# A nanobody interface with a bacterial DUF488 domain-containing protein

The starting design was a 116-residue nanobody that met its target, a bacterial DUF488 domain-containing protein, with all three complementarity-determining regions (CDRs). Binding was never measured; all structures and outcomes here were computed.

Target: MPIKTKRWVVPAEPDDGLRVLICRYRPRGVTKAKETWDVWMRDLAPSPELFDAFYGKGQTPITLDAYRERYMSEMQAQQEKIAELAARVDRGETVTLLCSKDCILEQVCHRTLLAELIEAARKR

Starting design: QLQLVESGGGLVQAGGSMRLSCAASGTISDYIMGWHRQAPGKQRELVAKIARTLIEYDDSVKGRFTISRDNTKNTVYLQMNSLKVEDTAVYYCAAEDYRFGDLDYWGQGTQVTVSS

A model of the two together, with the target as the first chain:
């Protein structure tokens, strides 16, 4: 599969290709020497405002559908990065998207939405 | 620093029910709260999580366990029904900061023992 998704703590495999960290915040407790990702693309994660709108306190939380829709809207500003990842895949490279350590709530994890956006940006 | 204290564990016969409580030392409304368990000789595993708008359960407990929270009392509950011997474990309350996805705070655990 040319676009893979993993949590960043899962060990690297030889066929992971380019390993892209898509967390908004740098993982805590990881020194530069211990990083397993090749590049950190923080802007491919939900904005702090979007995280707070769904998870944080304050006004009425947005719905899961609204959260996913806003993430897709935020990625409109990231089309250059998405297009570059799609071009790598078109050239036969594998891209592995790395999300947070304990991401088990699959419905809210942006890694699958981002994988769909990269796939949609492919010229094939 | 958020402190979490579990209570309500003990001995129960198979088919029985038990309710666990997790009292927090501060506001929990901004955390994803969860219950995990560790059986003897096994790795700690997720049982249930509750966010502001979403609840998820491990498949092994769906339909038998119910997680809930009371943000005004800073308390999380786990109602366990139709208990089985394989539910025997130490049960831990945990809090996850949604920004990092890390389980930052853990309780000391409460033992649940289900006898046949």
């Amino acid at each position: 599969m040319p676009i893979k998704t993993k949590r960043w703590v899962v060990p690297a495999e030889p066929d992971d290709g380019l390993r892209v960290l898509i967390c908004r915040y740098r993982p805590r407790g990881v020194t530069k020497a211990k990083e397993t990702w090749d590049v950190w693309m923080r802007d491919l994660a939900p904005s702090p405002e979007l995280f707070d709108a769904f998870y944080g306190k304050g006004q009425t939380p947005i719905t899961l559908d609204a959260y996913r829709e806003r993430y897709m809207s935020e990625m409109q500003a990231q089309q250059e990065k998405i297009a570059e990842l799609a071009a790598r895949v078109d050239r036969g490279e594998t891209v592995t998207l790395l999300c947070s350590k304990d991401c088990i709530l699959e419905q809210v994890c942006h890694r699958t939405l981002l994988a769909e956006l990269i796939e949609a940006a492919r010229k094939r | 620093q958020l402190q979490l204290v579990e209570s309500g564990g003990g001995l129960v016969q198979a088919g029985g029910s038990m309710r666990l409580s997790c009292a927090a030392s501060g506001t929990i409304s901004d955390y994803i709260m969860g219950w995990h368990r560790q059986a003897p000789g096994k790795q700690r595993e997720l049982v249930a999580k509750i966010a502001r708008t979403l609840i998820e359960y491990d498949d092994s407990v769906k339909g038998r366990f119910t997680i809930s929270r009371d943000n005004t009392k800073n308390t999380v509950y786990l109602q366990m029904n139709s208990l089985k011997v394989e539910d025997t474990a130490v049960y831990y309350c945990a809090a996850e900061d949604y920004r990092f996805g890390d389980l930052d705070y853990w309780g000391q655990g409460t033992q649940v023992t289900v006898s046949s």

Numbering runs sequentially along each chain rather than by an antibody scheme, and residues belong to the binder unless assigned to the target. Ile32, Ala51, Arg52 and Tyr98 gathered around target Tyr55, while Lys49 and Glu56 rested on target Ile104 and Leu105, respectively. Phe100 lay against target Tyr25 and Arg28, and the binder's Asp102 and Asp104 formed salt bridges with that arginine.

## CDR3 and its neighbors around target Asp102 and Tyr55

Glu96Ser/Phe100Gln likely favored complex formation, by a large margin. Glu96 had only grazed target Asp102, whereas Ser96 hydrogen-bonded to it, plausibly relieving repulsion between two acids. Gln100 traded packing on target Tyr25 and Arg28 for a hydrogen bond to the latter. The pose also shifted, and neither substitution could be credited alone. This design became the parent.

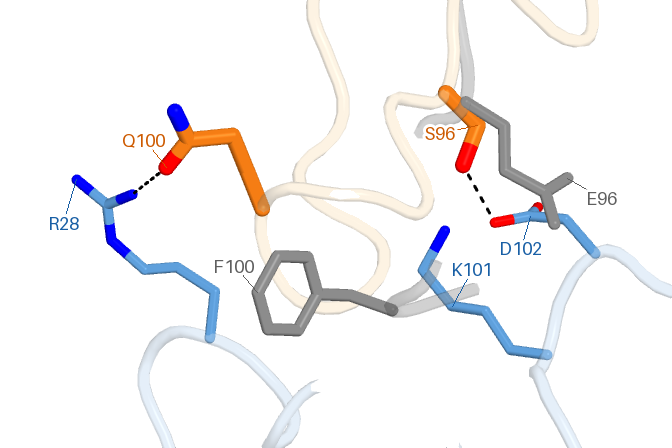
Glu96Ser/Phe100Gln near target Arg28 and Asp102, with the old binder laid onto the new pose (old side chains gray, new orange, target blue). The close-ups each come from a single predicted structure, whose polar contacts are dashed; the description keeps to bonds found in a majority of the models.

The computed verdict on Arg52Val/Ile55Thr/Asp104Ser was improved binding. Val52 gave up the arginine's hydrogen bonds to the target backbone but stayed against target Tyr55 and Pro61, and position 55 remained peripheral. Ser104 replaced a salt bridge to target Lys101 with a hydrogen bond and removed a negative charge near target Asp102, which may have helped. All three substitutions were carried forward.

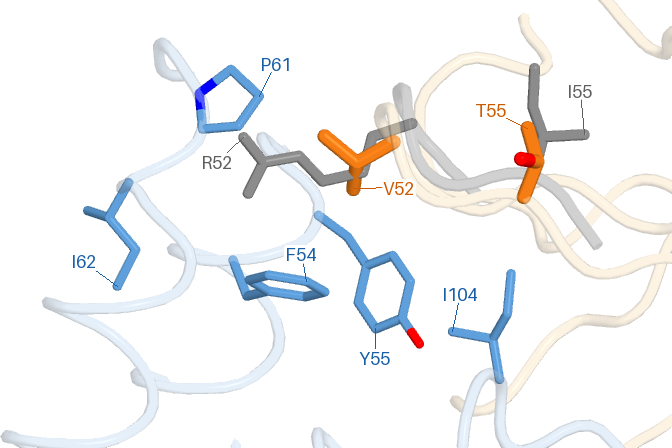
Arg52Val/Ile55Thr near target Tyr55, Pro61 and Ile104.

In silico, the affinity of Ile32Val/Val52Ala/Gly101Gln declined relative to the parent. Val32 exchanged target Asp102 for target Ile104, Ala52 lost target Tyr55, and Gln101 hydrogen-bonded to target Ser100 where glycine had bonded to the backbone of target Arg28. The two shortened side chains may have packed less fully. The parent was kept.

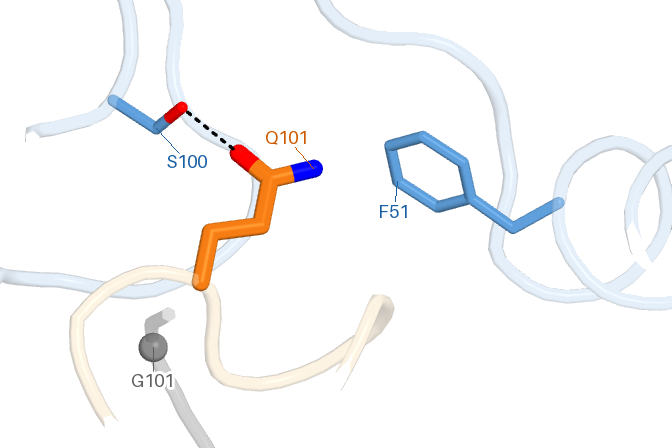
Gly101Gln near target Phe51 and Ser100, with the old binder laid onto the new pose.

With Ser29Ile/Tyr98Trp/Gly101Tyr, the predicted hold on the target was far looser. No reliable pose emerged, so the new contacts were unknown. In the parent, Ser29 was marginal, but Tyr98 packed among target Tyr25, Phe51 and Tyr55 and hydrogen-bonded to target Asp52. Added bulk at positions 98 and 101 may have disrupted that fit.

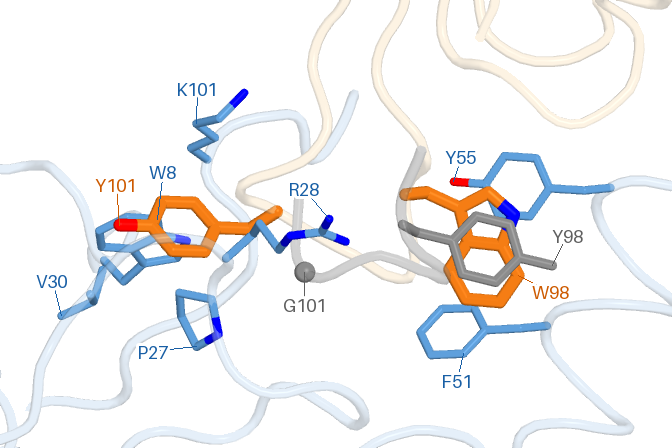
Tyr98Trp/Gly101Tyr laid onto the parent's pose near target Arg28, Phe51 and Tyr55.

As far as modelled binding went, Ile32Lys/Thr55Tyr was highly detrimental. The binder could not be placed with confidence. Ile32 had lain against target Tyr55 and Asp102, where partly burying a lysine could be costly, although enlarging the lightly engaged Thr55 may also have mattered.

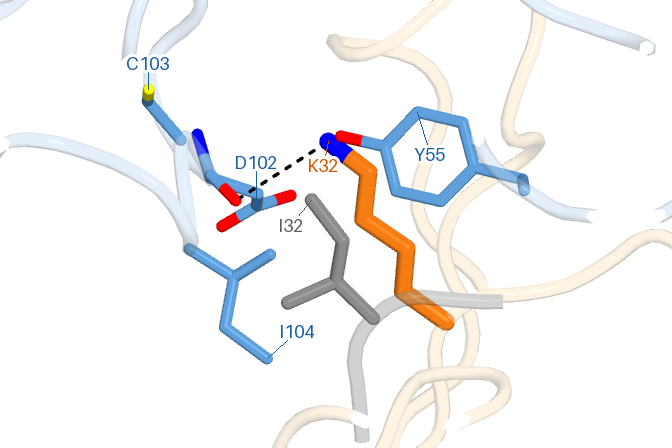
Ile32Lys near target Tyr55, Asp102 and Ile104.

The predicted outcome for Leu54Asp/Ser96Glu/Tyr98Lys, compared with the parent, was a large loss. Again the pose was uncertain. Charges replaced both Leu54, which had packed on target Phe54, Ile104 and Leu105, and the ring of Tyr98, presumably spoiling nonpolar packing. An acid also replaced the serine bonded to target Asp102.

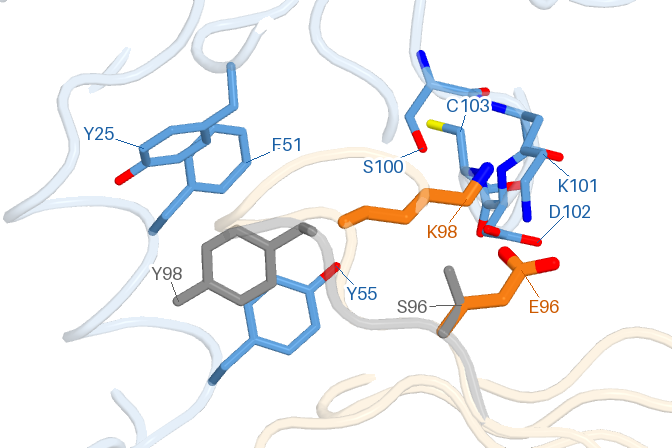
Ser96Glu/Tyr98Lys laid onto the parent's pose near target Phe51, Tyr55 and Asp102.

## CDR2 and CDR3 along the target's aromatic surface

Ser29Gly/Leu54Phe likely disfavored complex formation, and strongly. Position 29 still only brushed target Tyr55. The binder's Phe54 kept contact with target Phe54 and reached target Leu64, but left target Ile104 and Leu105. A rigid ring may have fitted less well than leucine, though glycine could also have loosened CDR1.

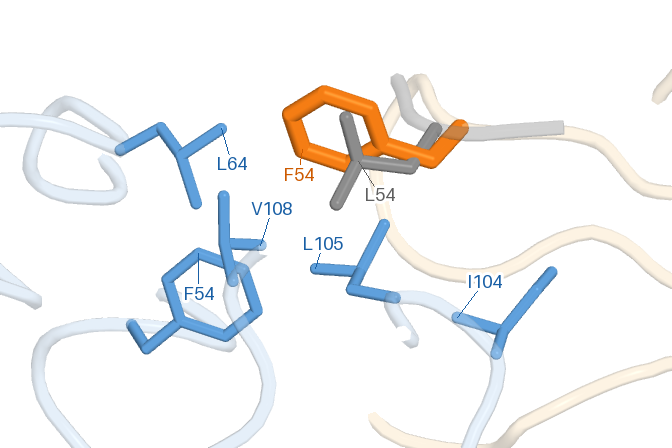
Leu54Phe among target Phe54, Leu64, Ile104 and Leu105.

The modelled verdict on Ser96Glu/Gln100Asp was greatly reduced binding. Asp100 turned a hydrogen bond with target Arg28 into a salt bridge, but Glu96 lost the serine's hydrogen bond and set its charge beside target Asp102. That repulsion may have outweighed the new ion pair.

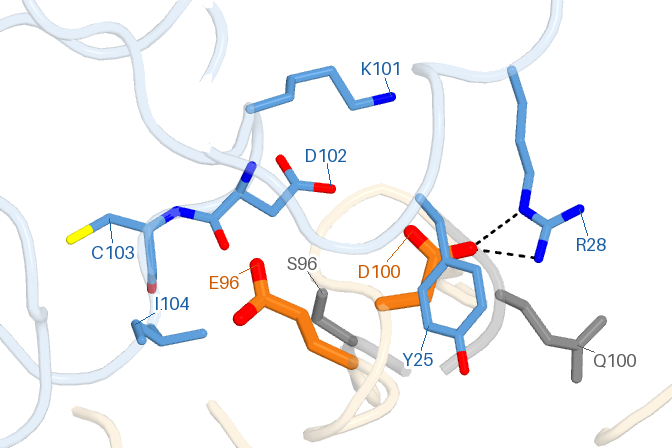
Ser96Glu/Gln100Asp near target Tyr25, Arg28 and Asp102.

In silico, the affinity of Val52Met/Tyr98Met/Ser104Met fell far below the parent's. Met52 retained valine's partners. Met98 touched target Phe51 and Asp102 but lost target Tyr25, Tyr55 and the hydrogen bond to target Asp52, while Met104 merely leaned on target Lys101. Methionine apparently could not replace the lost ring and hydroxyl groups.

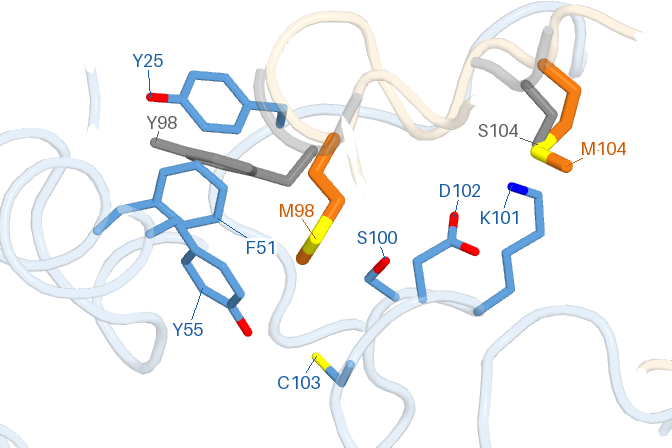
Tyr98Met/Ser104Met near target Phe51, Tyr55 and Lys101.

Ser29Glu/Val52Trp/Leu54Phe made the predicted hold much looser. Glu29 found no stable partner. Trp52 left target Pro61 for target Phe51 and Lys57, and the binder's Phe54 again lacked leucine's contacts with target Ile104 and Leu105. Ile32 also came away from target Tyr55 and Asp102, suggesting that the larger rings displaced neighboring packing.

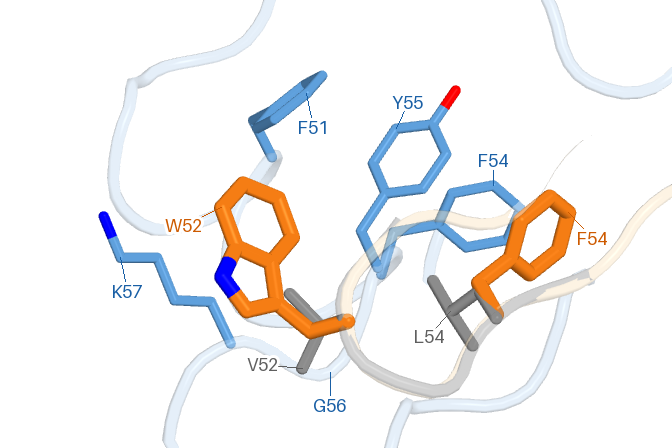
Val52Trp/Leu54Phe near target Phe51, Phe54 and Tyr55, with the old binder laid onto the new pose.

For predicted binding, Gln100Phe/Leu103Trp was highly beneficial. The restored Phe100 exchanged glutamine's hydrogen bond for packing on target Tyr25 and Arg28. Whereas Leu103 had rested on target Arg28, Trp103 hydrogen-bonded to target Asp102 and covered target Cys103, a dual role that suits an indole. The pose shifted, bringing Ile32 onto target Cys103 and Ile104. The pair, whose separate contributions were unresolved, entered the parent.

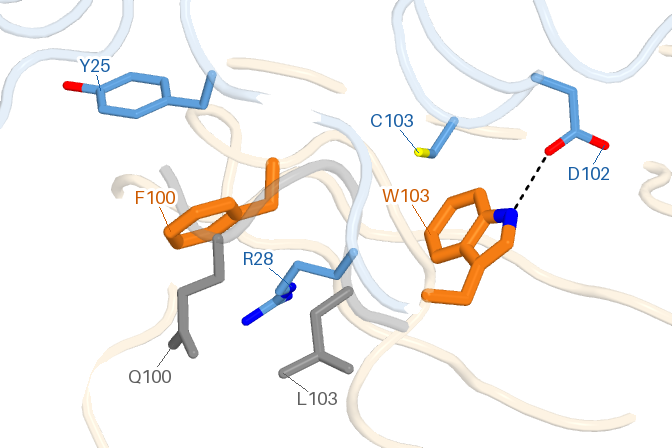
Gln100Phe/Leu103Trp near target Tyr25, Arg28, Asp102 and Cys103.

Against this new parent, the computed outcome for Tyr98Pro/Phe100Tyr/Trp103Tyr was a large loss. Pro98 retained only target Tyr55, losing target Phe51, Asp52 and Lys57. Tyr100 kept phenylalanine's partners, and Tyr103 moved its packing from target Cys103 to target Asp102. The contacts pointed mainly to position 98, where proline might also have distorted the loop.

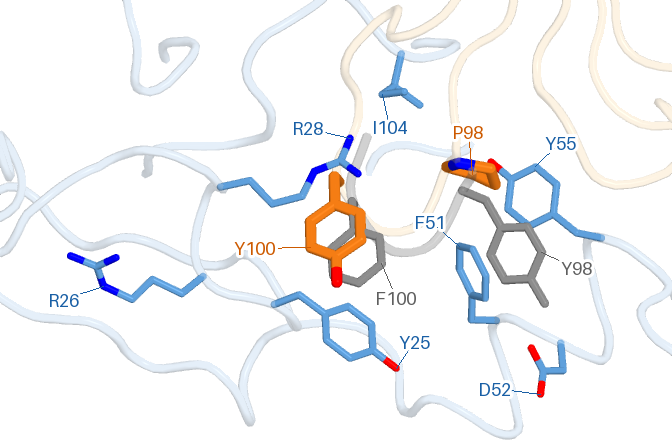
Tyr98Pro/Phe100Tyr near target Tyr25, Arg28, Asp52 and Tyr55.

Leu54Met/Tyr98Phe likely disfavored complex formation to a large degree. No dependable pose was obtained. Phenylalanine lacks the hydroxyl that presumably linked Tyr98 to target Asp52, but methionine may equally have disturbed the packing of Leu54 on target Leu64 and Gln107.

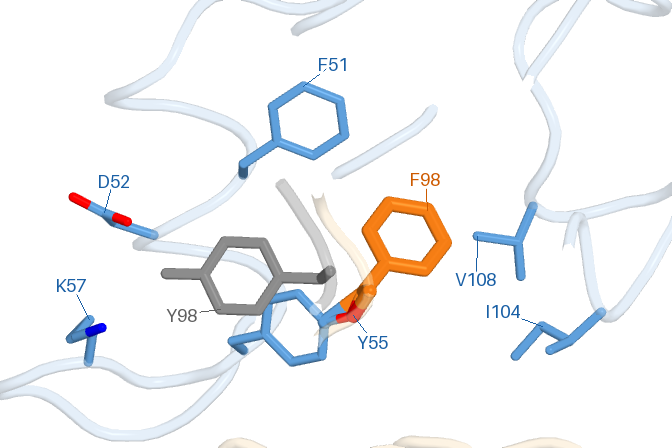
Tyr98Phe near target Phe51, Asp52 and Tyr55.

## The target loops around Cys103 and Lys57

The predicted verdict on Lys49Thr/Gly101Ile was sharply reduced binding. Lys49 had hydrogen-bonded to the backbone of target Asp102 and Ile104; the shorter threonine reached only the latter. Ile101 added packing on target Ser100 and Ile104 where glycine had made little contact, yet Ile32, Thr49 and Ser96 all lacked the parent's packing on target Cys103, suggesting a poorer fit to this loop.

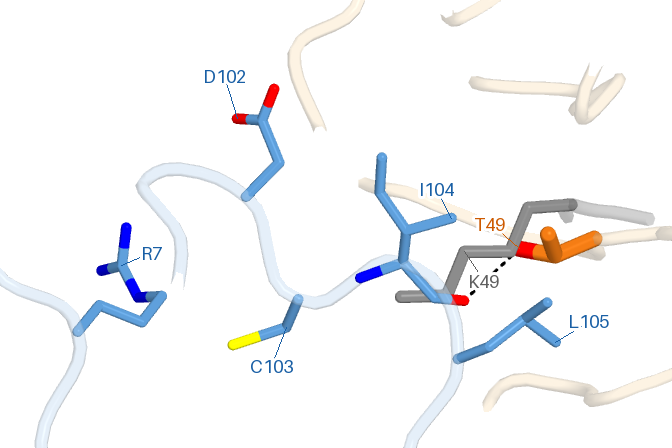
Lys49Thr near target Arg7, Asp102, Cys103 and Ile104.

In silico, the affinity of Lys49Arg/Arg99Asn dropped steeply relative to the parent. The pose was too uncertain for contacts to explain why. Arginine may have been too bulky to reproduce the backbone bonds made by Lys49, and Asn99 may have forfeited the packing of Arg99 on target Tyr25.

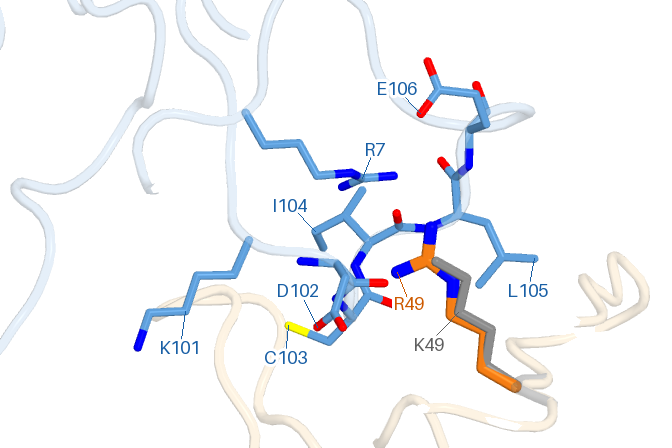
Lys49Arg laid onto the parent's pose near target Arg7, Asp102 and Ile104.

With Asp30Glu/Trp103Tyr, the modelled hold was looser. Glu30 settled against target Lys57, which aspartate had scarcely reached, while Tyr98 lost that contact. Tyr103 stayed on target Cys103 but lacked tryptophan's hydrogen bond to target Asp102, a possible cause of the decline. The parent was retained.

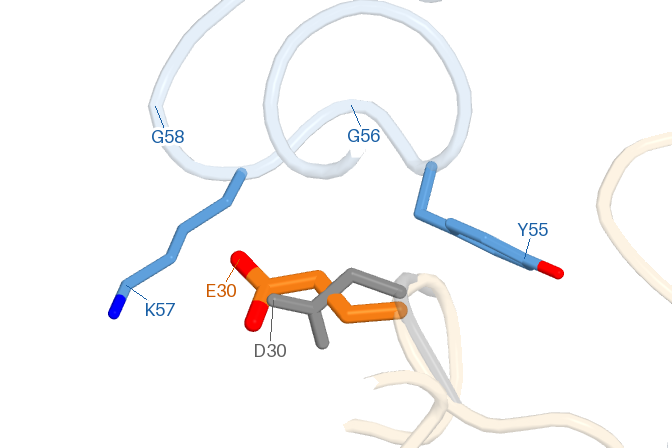
Asp30Glu near target Tyr55, Gly56 and Lys57.

## The interface as a whole

The best design was the one produced by Gln100Phe/Leu103Trp. It differed from the start by Arg52Val/Ile55Thr/Glu96Ser/Leu103Trp/Asp104Ser and was predicted to bind far better, with a confidently modelled interface.

Final design: QLQLVESGGGLVQAGGSMRLSCAASGTISDYIMGWHRQAPGKQRELVAKIAVTLTEYDDSVKGRFTISRDNTKNTVYLQMNSLKVEDTAVYYCAASDYRFGDWSYWGQGTQVTVSS

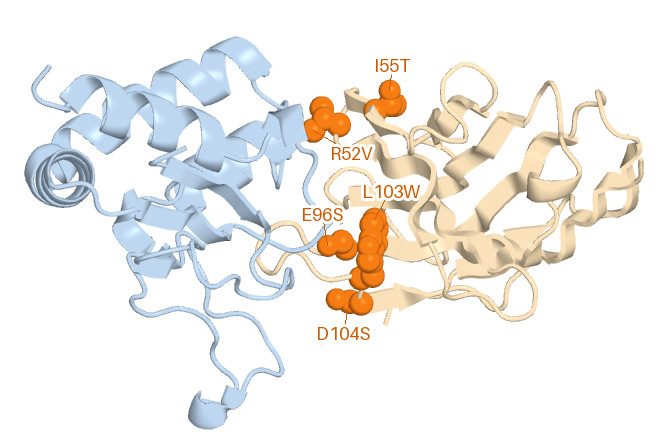
The final complex, with the target pale blue, the binder pale orange and side chains that differ from the start as orange spheres.

Because substitutions were always combined, preferences at single positions remain inferences. On the target's aromatic surface, the predictions favored Tyr98, which both packed and hydrogen-bonded to target Asp52, supported by medium-sized aliphatic side chains at positions 32, 52 and 54. Along the target's Asp102 to Leu105 loop, they favored Lys49 for bonding to the backbone, Trp103 for packing and hydrogen bonding, and a small neutral residue at 96. Phe100, the binder's Asp102 and Ser104 engaged target Arg28 in the best design, while Thr55 and Glu56 bonded to target Gln107.

The predictions disfavored designs that placed an acid beside target Asp102, put charges into nonpolar contacts, introduced large rings at 52 or 54, or replaced Lys49, Tyr98 or Gly101.